Tuning a nanobody against a PqqD family protein

The nanobody covered a largely hydrophobic patch of beta strands and neighbouring loops on a PqqD family protein from Alphaproteobacteria. All structures and binding outcomes here were computed, and none was measured.

Target sequence: MVTIDTVLVRTDHCLVSEIDNELVMMDVQSGHYFTLDAIGNNIWNRLEQPVRVGDLCVILEQAYAAPLDVITADVLRLLDSMAGEGLVKVAA

Starting nanobody: QVQLQESGGGLVQAGGSLRLSCAASGRTLRILFAGWFRQAPGKEREFVAAIDASGSQINYADSVKGRFTISRDNAKNTVYLQMNSLKPEDTAVYYCAAVVLEEGGIINIYWGQGTQVTVSS

The two are predicted to dock like this:
Amino acid sequence: MVTIDTVLVRTDHCLVSEIDNELVMMDVQSGHYFTLDAIGNNIWNRLEQPVRVGDLCVILEQAYAAPLDVITADVLRLLDSMAGEGLVKVAA
Amino acid sequence: QVQLQESGGGLVQAGGSLRLSCAASGRTLRILFAGWFRQAPGKEREFVAAIDASGSQINYADSVKGRFTISRDNAKNTVYLQMNSLKPEDTAVYYCAAVVLEEGGIINIYWGQGTQVTVSS
Repeated sequence: MVTIDTVLVRTDHCLVSEIDNELVMMDVQSGHYFTLDAIGNNIWNRLEQPVRVGDLCVILEQAYAAPLDVITADVLRLLDSMAGEGLVKVAA
Repeated sequence: QVQLQESGGGLVQAGGSLRLSCAASGRTLRILFAGWFRQAPGKEREFVAAIDASGSQINYADSVKGRFTISRDNAKNTVYLQMNSLKPEDTAVYYCAAVVLEEGGIINIYWGQGTQVTVSS
């Protein structure tokens, strides 16, 4: 389970295409595909390097002018889903 | 609505070559990603090769690098796998998978029914 103290990085085995500011992705190992909306696209880009989830949430609060508790809940839900699909991995 | 049809499988001697094709039909506007996977008897399905929409991002499994080449013809909505220097270990059912942009902006994944490749020693 992903927590605010977890350090995550995106995997390198996905093909990625942007359509209308959203991402369409295919994990070449599994053959599964995923879509990310504009906010998910932003998160994906920030995961190119390892990042602590709590720090990511603070950054997104500043970018989107939304309450931190709402952002944190949404980010944790998305990152749990991505981890379950093998799109991200624990870095440290 | 969208169907993927593999062809080109068969029996071949070790060291030989085959070319597999995967044609997308129906309401396909374009293939965004496509890949080949294979499953040998008693084993799990494994990744072979994948290609993006432009052909600029291509991935191969280590076991096939240098021997297999994935390519695509976007005008025909078709993806190819050229398999050279075939080995008995390449024997499997080969499946095409594609993430497709359909008419109406819908994105879905489709899998073909598979084509048998048998490499005799």

Numbering runs sequentially along each chain, without an antibody scheme. Initially, binder F33 in CDR1 lay across target L15, V16, S17, V24, M25 and M26. CDR2 met target L15, V16 and V28, CDR3 met V24 and Y33, and the framework covered V28, S30 and G31. Each design was built from and compared with the reference, the best design up to that point.

The first change, A34→S, replaced a CDR1 alanine that grazed target M26. It was predicted to be tolerated, with no gain, so the reference stayed. Serine made no steady contact, and binder A50 and Q57 stopped resting against target V28 and L15, apparently at little cost.

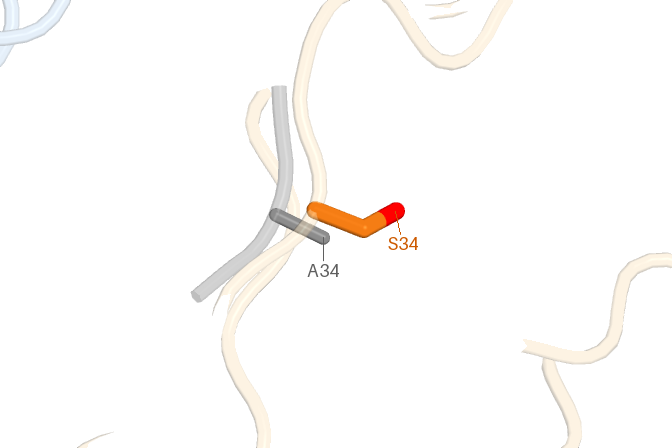
A34→S, with the old side chain gray and the new one orange; target residues, blue in close-ups, are too distant to appear here. Dashes in these pictures mark polar contacts in a single prediction; a bond that most other predictions lack is treated as absent in the text.

I107→V shortened a CDR3 side chain that leaned on target V24. The prediction was neutral, and isoleucine was retained. Valine still met V24 and its backbone hydrogen-bonded to target Y33, suggesting that a smaller branched residue could do the same job.

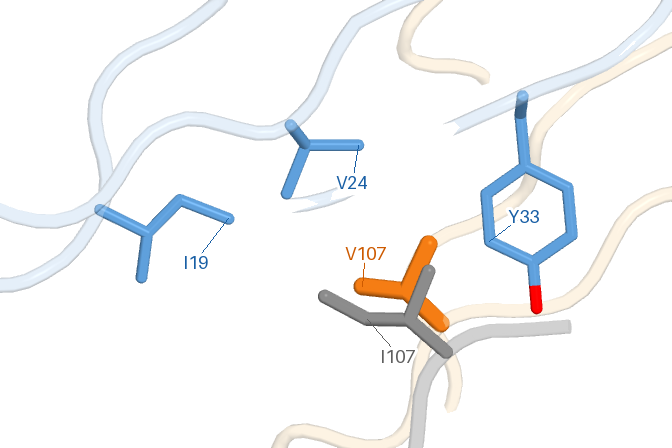
I107→V beside target I19, V24 and Y33.

N108→T and I109→Y came together in CDR3, where N108 brushed target Y33 and I109 sat against it. The pair was predicted to be tolerated and was not kept. Threonine had no steady partner, while tyrosine reached target M26, G31 and Y33 and hydrogen-bonded to the G31 backbone. The wider contact brought no evident benefit.

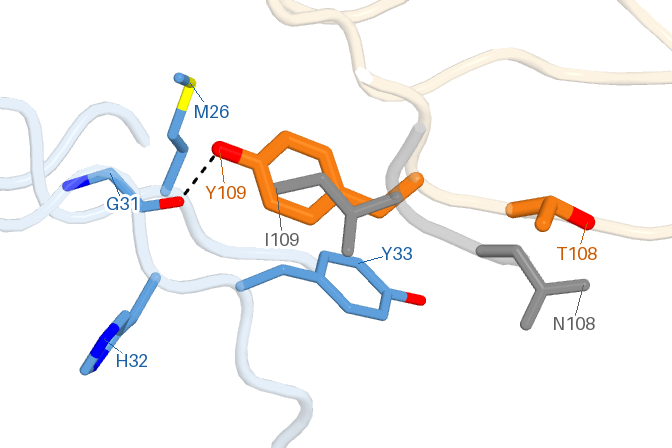
I109→Y and N108→T with target M26, G31, H32 and Y33.

The next design combined D52→S in CDR2, at the fringe of target L15, with V99→T in CDR3, against target Y33. It was predicted to be damaging, and no reliable binding arrangement emerged. Swapping a methyl for a hydroxyl may have been costly in hydrophobic surroundings, but neither change was tried alone.

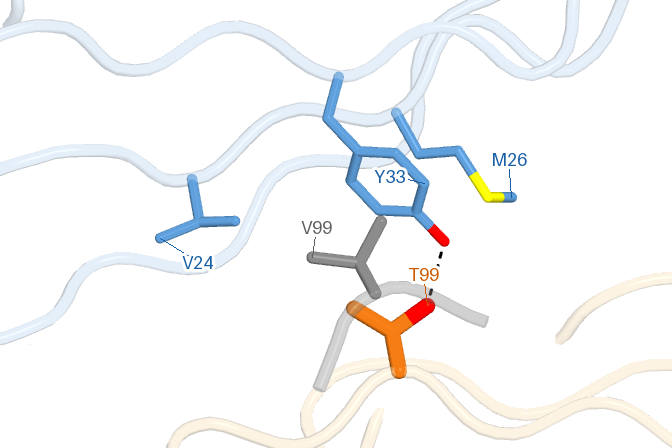
V99→T near target V24, M26 and Y33.

F33→W enlarged the binder ring spanning target L15 to S17 and V24 to M26. The modelled effect was damaging, and the nanobody could not be placed with confidence. The indole was probably too bulky for the space over these strands.

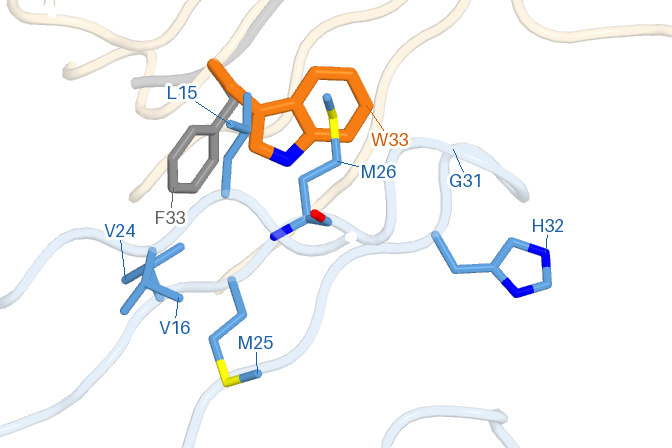
F33→W laid onto the earlier pose, among target L15, V16, V24, M25, M26, G31 and H32.

I51→W replaced a CDR2 residue that only skimmed target L15. This was predicted to be damaging and left the binding geometry uncertain. With so little target contact at stake, the large ring may have disturbed the nanobody's own packing.

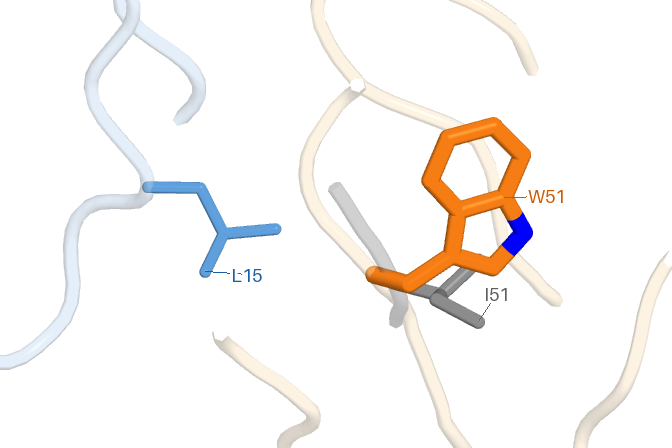
I51→W laid onto the earlier pose, near target L15.

F33→I and I109→M changed both the binder's central ring and its CDR3 contact with target Y33. The combination was predicted to be advantageous and became the reference. Isoleucine kept the phenylalanine's partners, while methionine spread over target M26, G31 and Y33. Binder R45 gained a hydrogen bond to the target S30 backbone and binder V99 reached target V24, although CDR2 lost some packing against L15 and V28. A compact central residue and a flexible neighbour may have let the surfaces settle together, but the credit belongs to the pair.

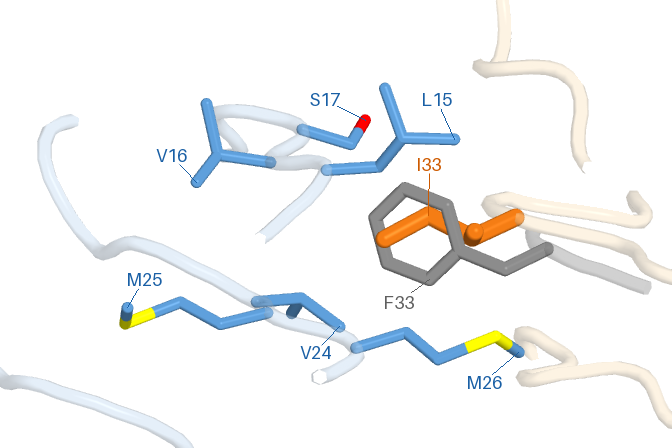
F33→I against target L15, V16, S17, V24, M25 and M26.

On that background, I107→M altered the CDR3 residue resting on target V24. It came out as damaging in the prediction. Methionine still met V24, and binder D52 gained contact with target L15, so the contacts do not explain the loss. Since valine had been tolerated, this position may prefer a beta-branched side chain.

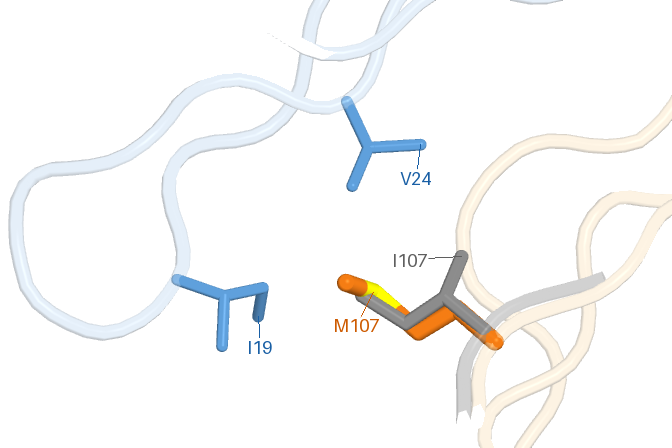
I107→M beside target I19 and V24.

I33→V trimmed the binder's central residue, and M109→Q put an amide where methionine covered target M26, G31 and Y33. Together they were predicted to be damaging. Valine reached only target V16 and M26. Glutamine kept Y33 and hydrogen-bonded to the G31 backbone but lost M26, and the bond from binder R45 disappeared. Thinner hydrophobic coverage was a likely cause.

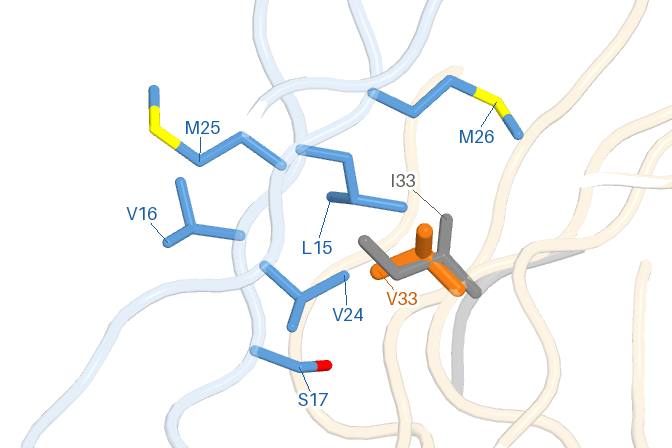
I33→V with target L15, V16, S17, V24, M25 and M26.

N59→L replaced a polar CDR2 residue that by then lay against target L15. Predicted to be advantageous, it joined the reference. Leucine touched both target L15 and V28, and a nonpolar side chain of similar size plausibly suited these aliphatic partners better than an amide did.

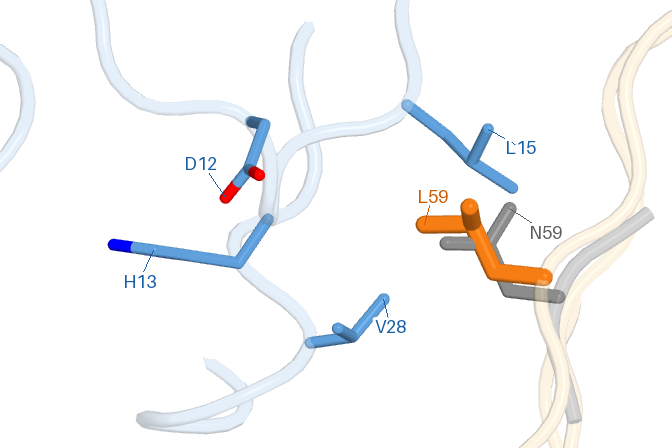
N59→L among target D12, H13, L15 and V28.

A53→G removed a CDR2 methyl group at the edge of target S17. The change was predicted to be tolerated but was not carried forward. Glycine had no lasting contact, so the methyl probably contributed little.

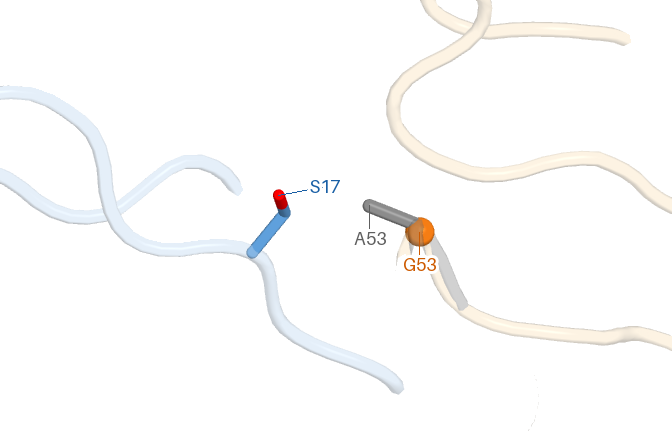
A53→G near target S17.

L59→F put a ring in place of the binder leucine bridging target L15 and V28. The computed outcome was damaging, even though phenylalanine kept both partners and added target D12 and H13. Extending a bulky hydrophobic group toward that polar loop may have made a poorer fit.

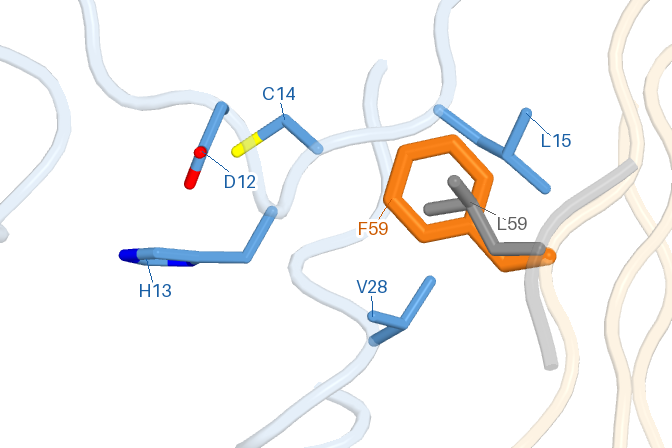
L59→F with target D12, H13, C14, L15 and V28.

G35→L and Q57→M changed a CDR1 glycine that scarcely reached target M26 and a CDR2 glutamine lying on target L15. This design was predicted to be severely damaging. Leucine met target M26 and V28, but methionine only grazed L15. Binder L32 and I107 lost target V24, and binder F37 lost V28, as though the added bulk had wedged the surfaces apart, though neither change was isolated.

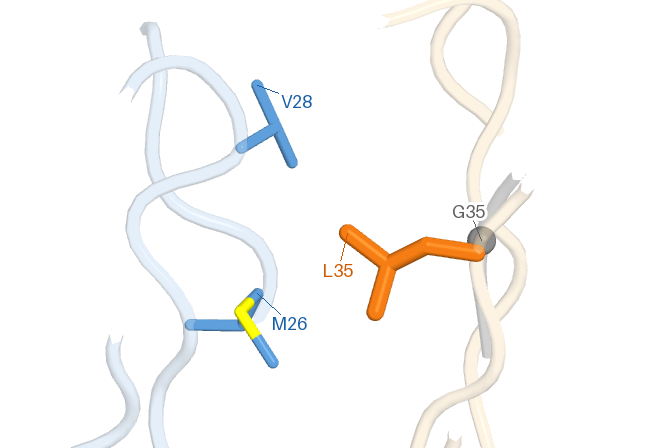
G35→L beside target M26 and V28.

I33→L came with M109→V. In the reference, the isoleucine touched target L15, V16 and V24 to M26, and the methionine touched target M26 and G31 to Y33. The pair was predicted to be strongly damaging. Leucine kept the central contacts and added target S17, but valine held only Y33, while binder L32 lost target V24 and binder W111 lost G31. Shorter reach at 109, a different shape at 33, or both could have been responsible.

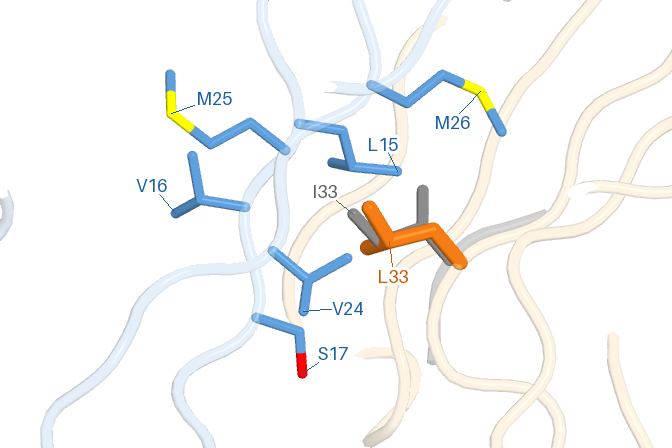
I33→L against target L15, V16, S17, V24, M25 and M26.

I33→G and M109→S put very small residues at those same binder positions, over the central strands and beside target Y33. The predicted effect was severely damaging, with no dependable placement on the target. Much of the interface's hydrophobic core had presumably been removed.

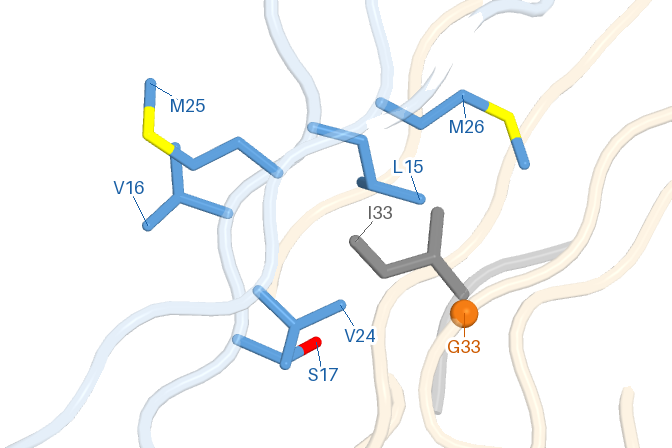
I33→G with target L15, V16, S17, V24, M25 and M26.

L32→I altered a CDR1 contact with target V24, and I51→P replaced the CDR2 residue skimming target L15. This was predicted to be highly damaging. The new isoleucine met target I19 and V24, and proline still skimmed L15, so the contacts offer no explanation. Proline, which restricts the backbone and lacks an amide hydrogen, may have distorted the base of CDR2.

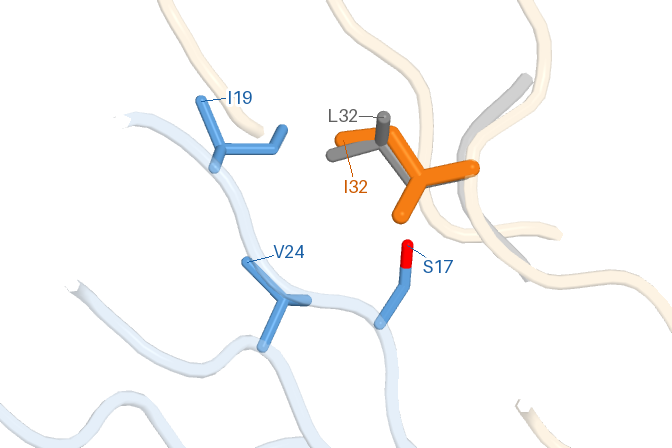
L32→I near target S17, I19 and V24.

D52→N removed the charge from a CDR2 residue in faint contact with target L15 and V16. It was predicted to be advantageous and entered the reference. Asparagine hydrogen-bonded to the target V16 backbone, and binder Q57 gained bonds to the backbone of C14 and V16. Unlike a carboxylate, an amide can donate a hydrogen bond to a carbonyl, which likely suited this strand.

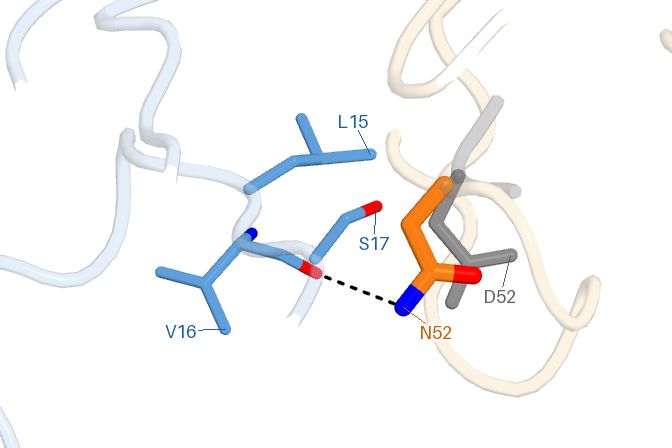
D52→N beside target L15, V16 and S17.

I106→V shortened a CDR3 residue with no persistent target contact. The change was predicted to be tolerated, leaving the reference as it was. Valine also stayed clear of the target, which probably explains the indifference.

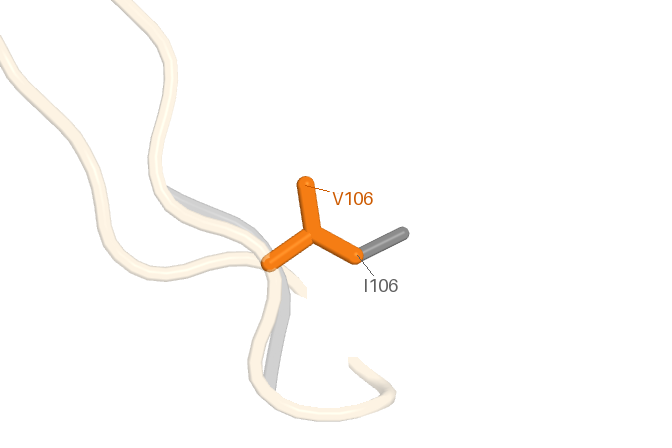
I106→V, with no target residue close enough to be drawn.

The best design carried F33→I, D52→N, N59→L and I109→M. It was predicted to bind far better than the start, with a confidently modelled interface.

Final nanobody: QVQLQESGGGLVQAGGSLRLSCAASGRTLRILIAGWFRQAPGKEREFVAAINASGSQILYADSVKGRFTISRDNAKNTVYLQMNSLKPEDTAVYYCAAVVLEEGGIINMYWGQGTQVTVSS

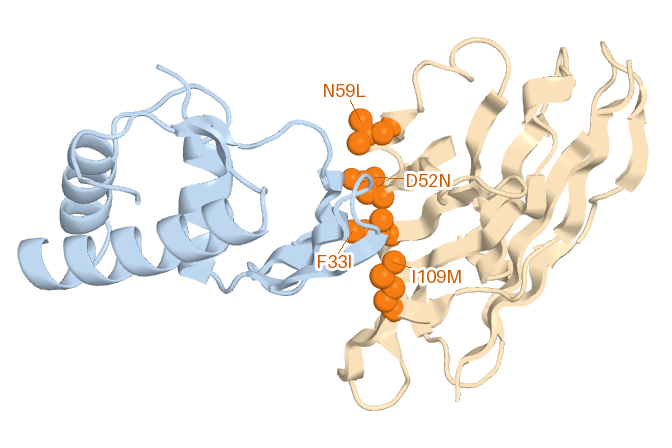
The final complex, with the target pale blue, the binder pale orange and the side chains that differ from the start as orange spheres.

Overall, the predictions favored well-fitted hydrophobic side chains bordered by hydrogen bonds to the target backbone. At the centre, they preferred binder isoleucine 33 across the strands, paired with methionine 109 reaching target M26, G31 and Y33. In CDR2, they favored leucine 59 over target L15 and V28, and a neutral amide at 52, working beside Q57 along the target backbone. Binder L32, V99 and a beta-branched residue at 107 covered target V24, while framework F37, R45, F47 and W111 held the stretch from target V28 to G31.

The predictions disfavored tryptophan at binder 33 or 51, phenylalanine at 59, methionine at 107, and shrinking 33 and 109 together. Leucine at 33 or 35, proline at 51, threonine at 99 and valine at 109 also warrant caution, though each appeared only alongside another change. Touching more of this target was not enough to improve a prediction, and shape and polarity seemed to matter more.